# Minibinder substitutions against a Kingella GIY-YIG nuclease

The target is a GIY-YIG nuclease family protein from Kingella.

Target sequence: MSNPTDIKTVKLIYPQIYAYRLPEMPDKNGWIKIGYTERKNADERIKEQTHTAAVRLNYDKLWAEPAKFRDSDEWFKDKQLHAYLRKIKHIQQAEDKSEWFYYNGNPEHAQRHFQDFIQRDYSQ

Starting binder sequence: SRKMTIAELFVKYQDERDELFDDYLEEQGVEDLADLSEEEQEEIFAESDREKSADFWRKLYRLAAQ

Predicted structure:
């Protein structure tokens, strides 16, 4: 007799925003990927995105931070952050609506923009 | 002006591949790649490419040949 009920274990998730670049890809020079993961370690997610049996790309992880608003303690996902970044002057998202954003020689600006974004719980 | 390499196409279509790979991990019952040895991870990458992502790779190779 099969078990009448399978009890699902509670899965712990670790919502994070991460950023990396691909120094080996000339067409990505100046671009960084800003993504979302629930993996415990963002490096595992980046490895999934850069490693296959056919393609292996060295990546440069820039940062990974909890996807959580500082004042409200509410969790968020990448869609809200990406919409915010698209509105910043001089920041360009890749045309295919991918997670790639152009920061040229200033990838550290993306972390500052992220920090600004999570502070937006209000003082309006 | 030049043709894209397979690596460039892979990066361009990462979101499509990510969905297929996430589905494959779920089907295999793998919750976290870090729980697997490096050799097991390599096997998961290869198996996903041959099974769940086969049509994805056929598309990419076709595009790279154009």
């Amino acid at each position: 007799m099969s078990n009448p009920t399978d009890i699902k274990t509670v899965k712990l998730i670790y919502p994070q925003i991460y950023a990396y670049r691909l120094p080996e890809m000339p067409d990505k020079n100046g671009w960084i990927k800003i993504g979302y993961t629930e993996r415990k370690n963002a490096d595992e997610r980046i490895k999934e995105q850069t490693h296959t049996a056919a393609v292996r790309l060295n990546y440069d992880k820039l940062w990974a931070e909890p996807a959580k608003f500082r004042d409200s303690d509410e969790w968020f996902k990448d869609k809200q952050l990406h919409a915010y970044l698209r509105k910043i002057k001089h920041i360009q998202q890749a045309e295919d609506k991918s997670e790639w954003f152009y920061y040229n020689g200033n990838p550290e600006h993306a972390q500052r923009h992220f920090q600004d974004f999570i502070q937006r719980d209000y003082s309006q | 002006s030049r043709k894209m390499t397979i690596a460039e196409l892979f990066v361009k279509y990462q979101d499509e591949r990510d969905e297929l790979f996430d589905d494959y991990l779920e089907e295999q019952g793998v919750e976290d790649l870090a729980d697997l040895s490096e050799e097991e991870q390599e096997e998961i990458f290869a198996e996903s490419d041959r099974e769940k992502s086969a049509d994805f790779w056929r598309k990419l190779y076709r595009l790279a040949a154009q």

Every structure here is a computed model, and every binding outcome is a prediction drawn from it, not a measurement.

## Gln14 to Val, Glu31 to Leu

Binder Gln14 hydrogen-bonds to target Tyr20, Lys33 and the Gln49 backbone, while binder Glu31 grazes target Lys11 and Arg39. With both replaced, predicted affinity decreases sharply and the model finds no reliable pose. Valine cannot make glutamine's side-chain hydrogen bonds, though either substitution could be responsible.

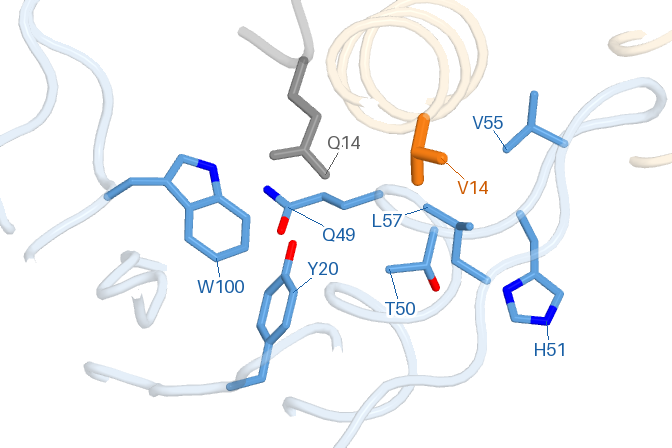
Gln14 to Val, overlaid on the earlier pose near target Tyr20, Gln49 and Trp100, with the old side chain gray, the new orange and target residues blue. Each close-up shows one of several predicted models, with close polar atoms joined by dashes; the text counts only contacts that most of the models share.

## Glu31 to Thr

Only the binder's lightly contacting loop residue Glu31 changes. Predicted affinity holds about level, so the starting design stays. Threonine also brushes target Lys11 and Arg39, suggesting that the charge adds little here.

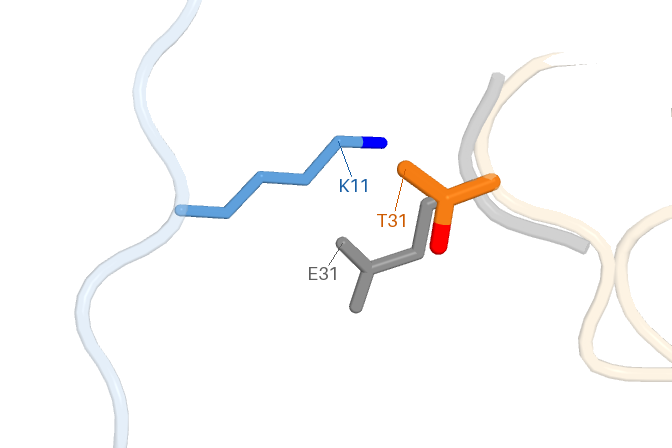
Glu31 to Thr beside target Lys11.

## Ala7 to Met, Glu8 to Tyr, Asp18 to Tyr, Phe45 to Gln

Binder Ala7 and Glu8 rest against target Met25. Binder Asp18 bonds to target Arg45 and Gln49, and binder Phe45 covers target Lys47, His51 and Thr52. This design is far less likely to bind, by the model, and its placement is uncertain. Crowding and lost aromatic packing are both possible causes.

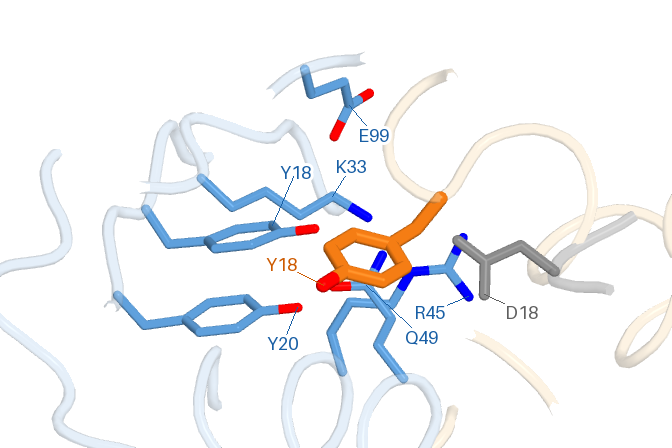
Asp18 to Tyr, overlaid on the earlier pose near target Lys33, Arg45 and Gln49.

## Ala46 to Ile

Ala46, in the binder's second helix, just reaches target Ala53. With isoleucine, the design ranks about the same and is not kept. The larger side chain makes equally slight contact, so it probably buries little extra surface.

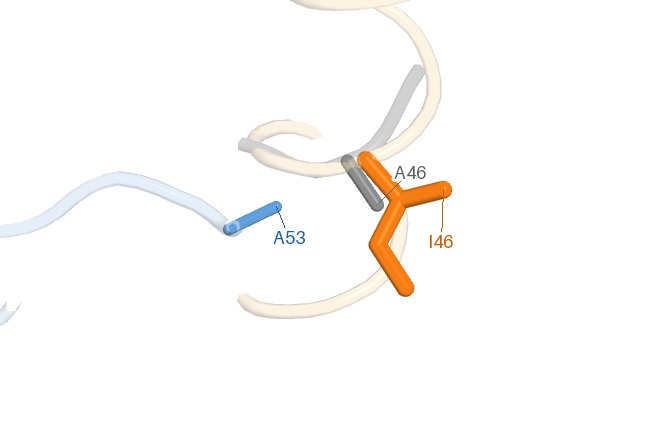
Ala46 to Ile beside target Ala53.

## Gln14 to Met, Ala34 to Ser

Binder Gln14 supplies hydrogen bonds around target Tyr20, and binder Ala34 lies against target Glu44. The pair of substitutions is predicted to weaken binding, and no dependable pose emerges. Methionine may not make up for the lost bonds, but serine's share is unknown.

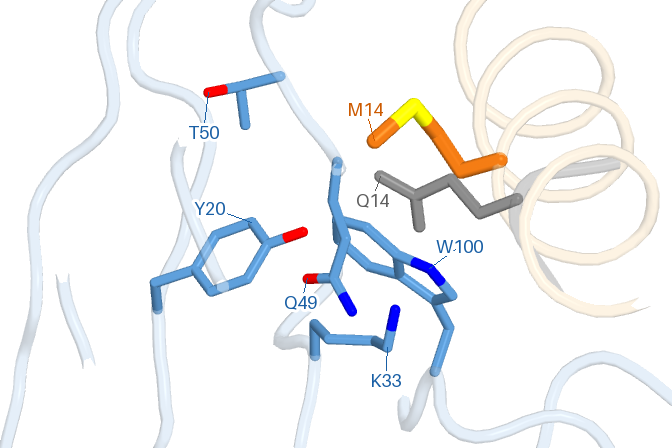
Gln14 to Met among target Tyr20, Lys33, Gln49 and Trp100.

## Asp18 to Asn

Binder Asp18 forms a salt bridge with target Arg45 and a hydrogen bond with target Gln49. With its neutral counterpart, predicted affinity increases, making this the best design so far.

Asn18 gives up both bonds and simply lies against Gln49. Binder Phe10 now reaches target Leu57, and binder Val11 meets target Met25 and Lys28, although each sheds another contact. Removing the charge may let the first helix settle more favorably.

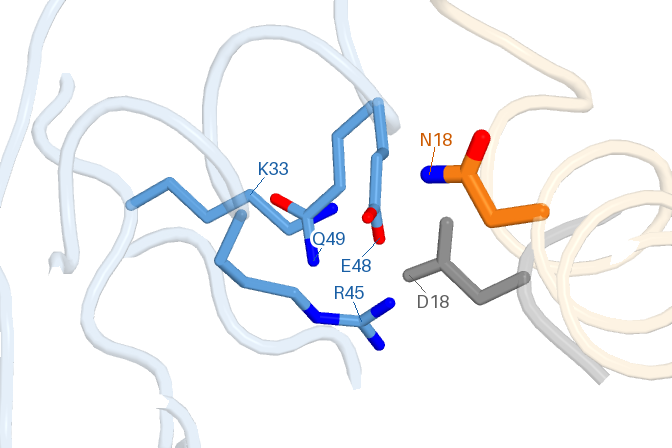
Asp18 to Asn near target Arg45 and Gln49.

## Glu8 to Asn, Phe45 to Asp

Binder Glu8 now only skims target Met25, whereas binder Phe45 still covers target Lys47, His51 and Thr52. The result is expected to be a much weaker binder, with no settled pose. Exchanging a packed ring for a small charged group is the likelier cause, though it is not isolated.

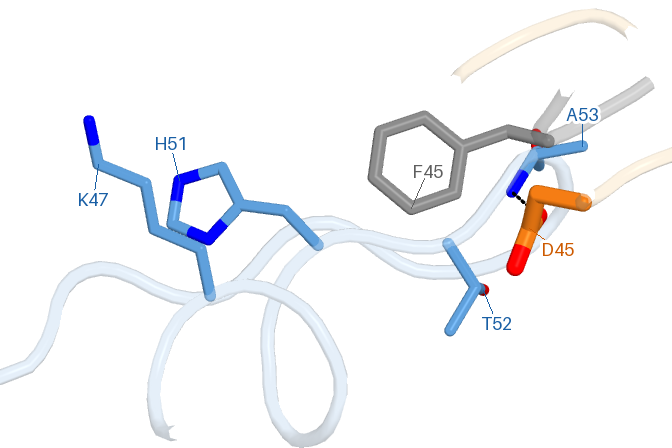
Phe45 to Asp near target Lys47, His51 and Thr52.

## Gln14 to Glu, Asn18 to His, Leu25 to His, Leu33 to Asn

Binder Gln14 and Asn18 both meet target Gln49, and both binder leucines lean on target Glu48. Replacing all four ranks far lower and leaves the pose unresolved. The loss of leucine packing or a new charge in a sheltered site may contribute.

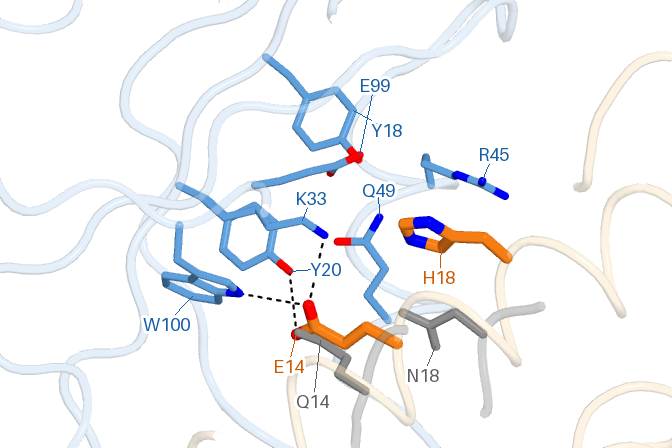
Gln14 to Glu and Asn18 to His near target Tyr20, Lys33, Arg45 and Gln49.

## Gln14 to Phe

An aromatic ring replaces the binder amide that bonds to target Tyr20, Lys33 and Gln49. The design ranks lower and is set aside. Phe14 nestles among target Tyr20, Leu22, Gln49, Thr50, Leu57 and Trp100, but the binder shifts and its Phe10 leaves target Thr50, Thr52 and Val55. One ring's packing seems to come at the other's expense in this pose.

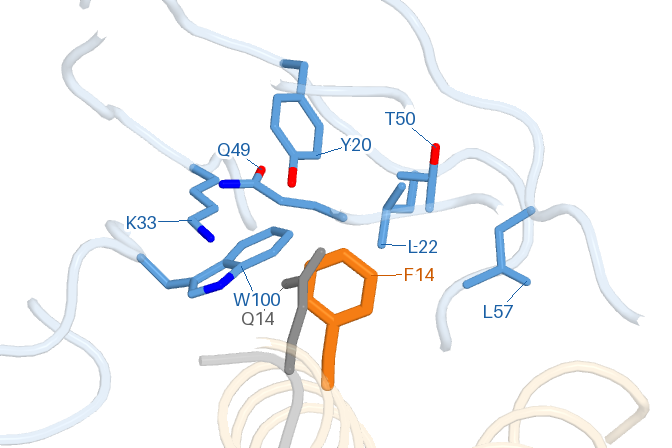
Gln14 to Phe among target Tyr20, Leu22, Leu57 and Trp100.

## Asp32 to Ser, Ala46 to Glu

Binder Asp32 sits near the like-charged target Glu44, and binder Ala46 grazes target Ala53. Predicted affinity is essentially unchanged, and neither substitution is retained. Ser32 hydrogen-bonds to Glu44, but binder Glu31 loses its backbone bond to target Arg39 and binder Leu25 leaves target Glu48, perhaps cancelling the gain.

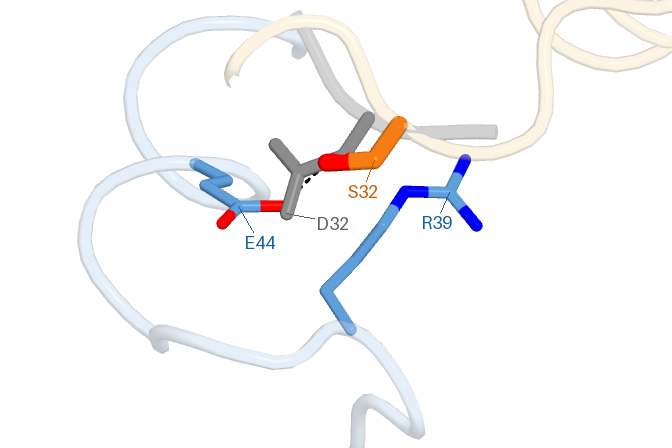
Asp32 to Ser near target Arg39 and Glu44.

## Ala7 to Lys, Arg17 to Trp, Asn18 to Asp, Glu43 to Arg

Binder Arg17 hydrogen-bonds to the target backbone at Glu48 and His51, and binder Asn18 touches target Gln49. The binder's Ala7 makes only glancing contacts and its Glu43 no lasting ones. Predicted affinity decreases steeply, without a trustworthy pose. Tryptophan probably cannot reproduce arginine's bonds, and the favorable Asn18 is also undone.

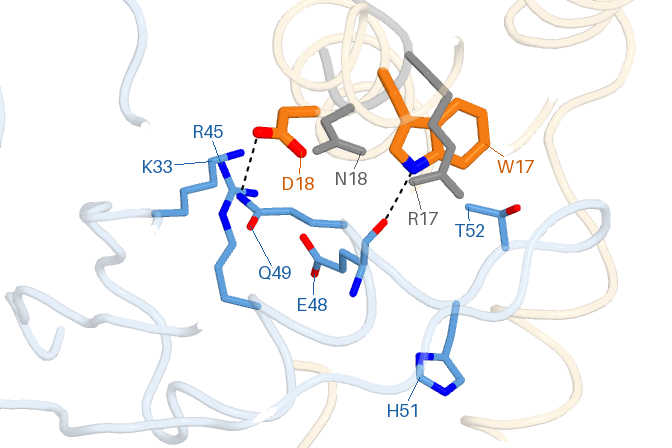
Arg17 to Trp and Asn18 to Asp near target Glu48, Gln49 and His51.

## Arg17 to Val, Gln41 to Asn, Glu42 to Gln, Phe45 to Ala

Besides the binder's Arg17 bonds and Phe45 packing, this design alters its Gln41, which hydrogen-bonds to target Lys47, and its Glu42, which pairs with target Arg56. Together the substitutions are predicted to weaken binding greatly, and the model cannot place the binder with confidence. Their combined losses likely explain this.

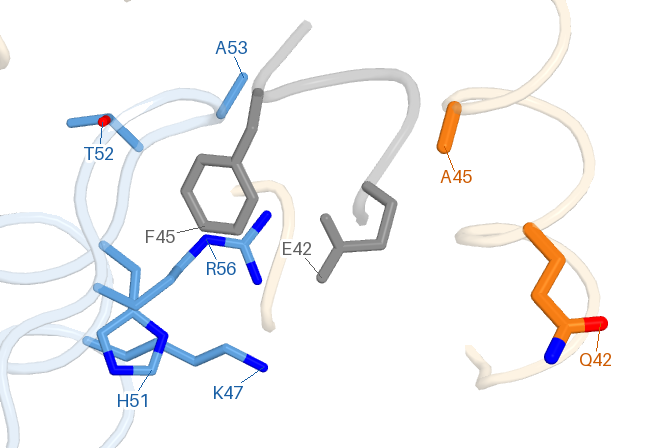
Phe45 to Ala and Glu42 to Gln, overlaid on the earlier pose near target His51, Thr52 and Arg56.

## Ala46 to Glu

Binder Ala46, at the fringe of target Ala53, changes alone. The design ranks level with the best design so far, which stands. Like isoleucine, glutamate scarcely meets the target, suggesting a tolerant position.

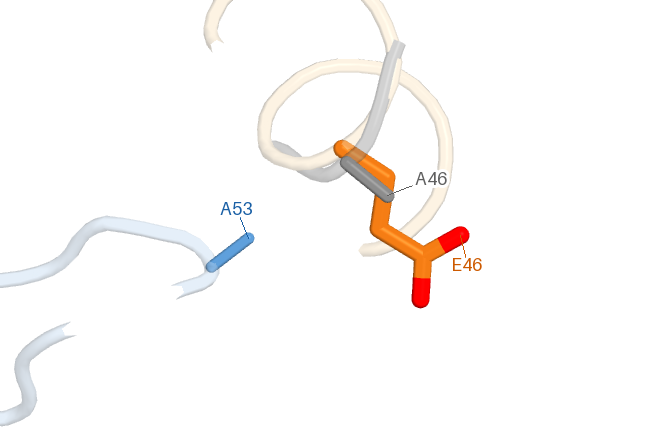
Ala46 to Glu beside target Ala53.

## Ala7 to Gly, Asp49 to Met

Binder Ala7 brushes target Met25, Val55 and Leu57, and binder Asp49 hydrogen-bonds to the backbone of target Ala53. By the model, this design is much less likely to bind, and its pose is indeterminate. Glycine may loosen the helix, while methionine cannot keep that bond.

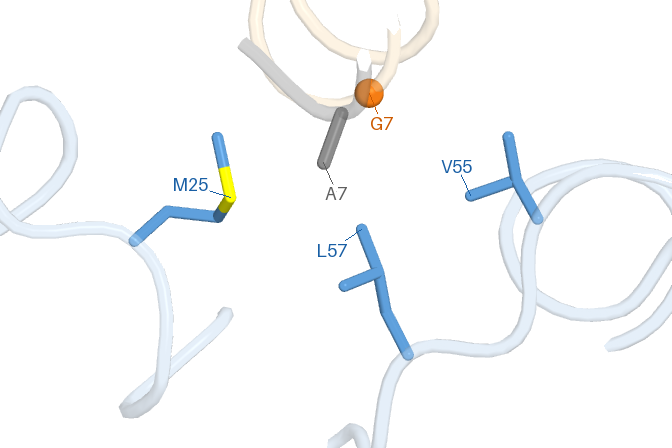
Ala7 to Gly near target Met25, Val55 and Leu57.

## Gln14 to Phe, Arg58 to Glu

Binder Gln14 again gives up its bonds to target Tyr20, Lys33 and Gln49, now alongside a change at binder Arg58, which has no stable target contact. This is expected to be a stronger binder and becomes the best design so far.

Phe14 fits against target Lys33, Gln49, Thr50, Leu57 and Trp100, this time without dislodging binder Phe10. Binder Asp15, Asn18 and Glu31 gain bonds to target Trp100, the Gln49 backbone and Lys11, respectively. Only Glu58 separates this from the earlier Phe14 design, yet it stays off the interface, so the contacts do not explain its effect.

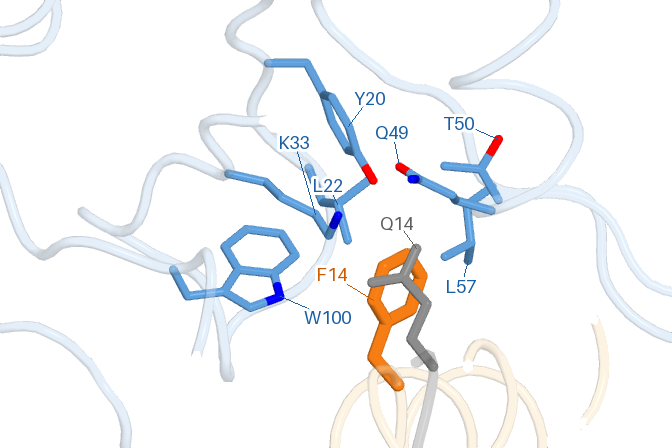
Gln14 to Phe among target Lys33, Gln49, Thr50, Leu57 and Trp100.

## Tyr24 to Phe, Asp32 to Ser, Ala46 to Glu, Lys52 to Gln

Binder Asp32 now pairs with target Arg39 but lies near the like-charged target Glu48. The binder's Ala46 skims target Ala53, while its Tyr24 and Lys52 hold no regular contact. The substitutions are predicted to strengthen binding, and all are carried forward.

Ser32 hydrogen-bonds to Arg39, possibly relieving repulsion while preserving the contact. However, Ser32 with Glu46 made no difference earlier, and no single substitution can be credited.

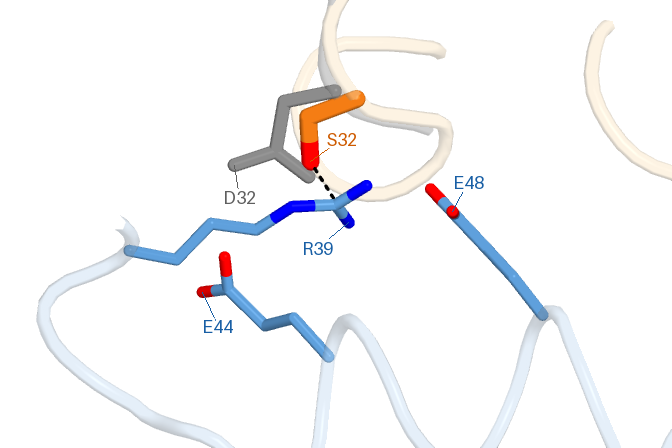
Asp32 to Ser near target Arg39, Glu44 and Glu48.

## Phe45 to Ala

Binder Phe45 lies across target His51, Thr52 and Ala53. With this substitution alone, predicted affinity decreases dramatically. Alanine makes no lasting contact, and the binder's Phe10, Val11 and Arg17 also lose interactions. The ring probably anchors the wider interface, consistent with every earlier design that removed it.

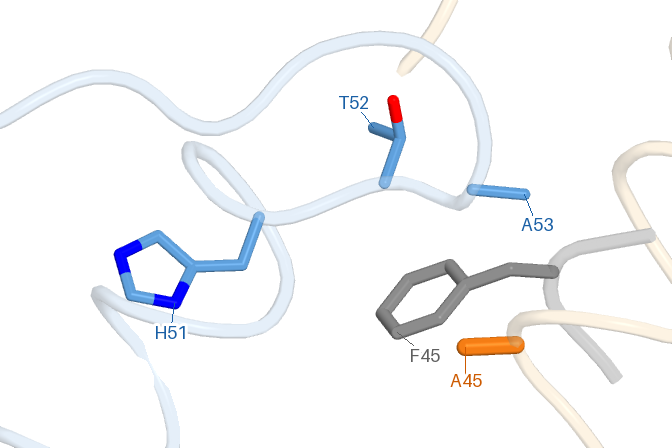
Phe45 to Ala near target His51, Thr52 and Ala53.

## Glu31 to Asp, Leu33 to Tyr, Glu42 to Asp, Trp57 to Leu

Binder Glu31 and Glu42 form salt bridges with target Lys11 and Arg56, respectively. Binder Leu33 contacts target Glu48, and binder Trp57 rests on target Thr52. The design ranks much lower, with no credible pose. The shorter acids may fall short of their partners, though altered packing could matter as much.

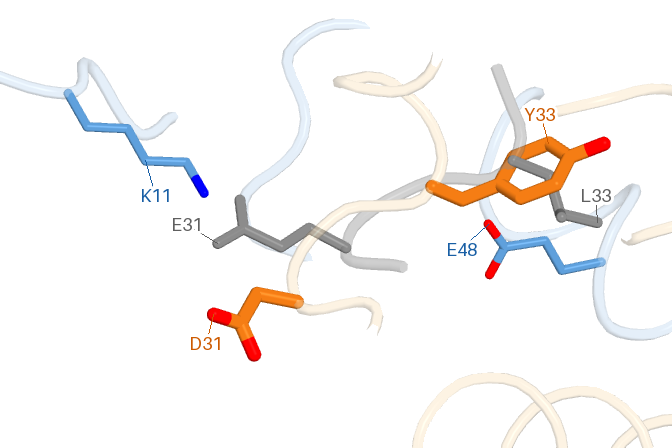
Leu33 to Tyr and Glu31 to Asp, overlaid on the earlier pose near target Lys11 and Glu48.

## What the predictions favor

The best design overall carries Gln14 to Phe, Asp18 to Asn, Tyr24 to Phe, Asp32 to Ser, Ala46 to Glu, Lys52 to Gln and Arg58 to Glu. It ranks far higher than the start, with a confidently modeled interface.

Final binder sequence: SRKMTIAELFVKYFDERNELFDDFLEEQGVESLADLSEEEQEEIFEESDREQSADFWEKLYRLAAQ

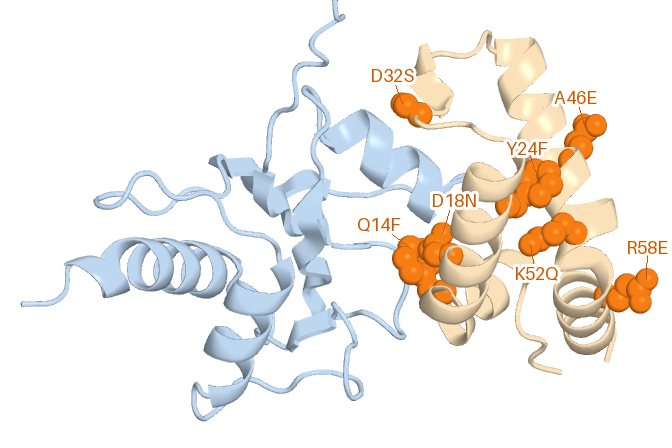
The final complex, with the target pale blue, the binder pale orange and side chains that differ from the start as orange spheres.

The predictions most clearly favor a large aromatic side chain at binder position 45, against target His51 to Ala53. The binder's Phe10, Val11 and Phe14 provide nonpolar packing around target Leu57, although Phe14 is favored only in designs that also carry Glu58. At binder position 18, a neutral amide is preferred to aspartate beside target Gln49.

The modeled polar network uses binder Arg17 and Asp49 to grip the target backbone. Binder Glu31, Asp22 and Glu42 pair with target Lys11, Arg45 and Arg56, respectively, and binder Ser32 bonds to target Arg39. These roles rest mainly on modeled contacts and combined substitutions, as does the packing of binder Leu33 and Trp57.

Binder position 46 appears tolerant. The predictions argue against shrinking Phe45, adding bulk that displaces Phe10, or replacing several contacting side chains at once.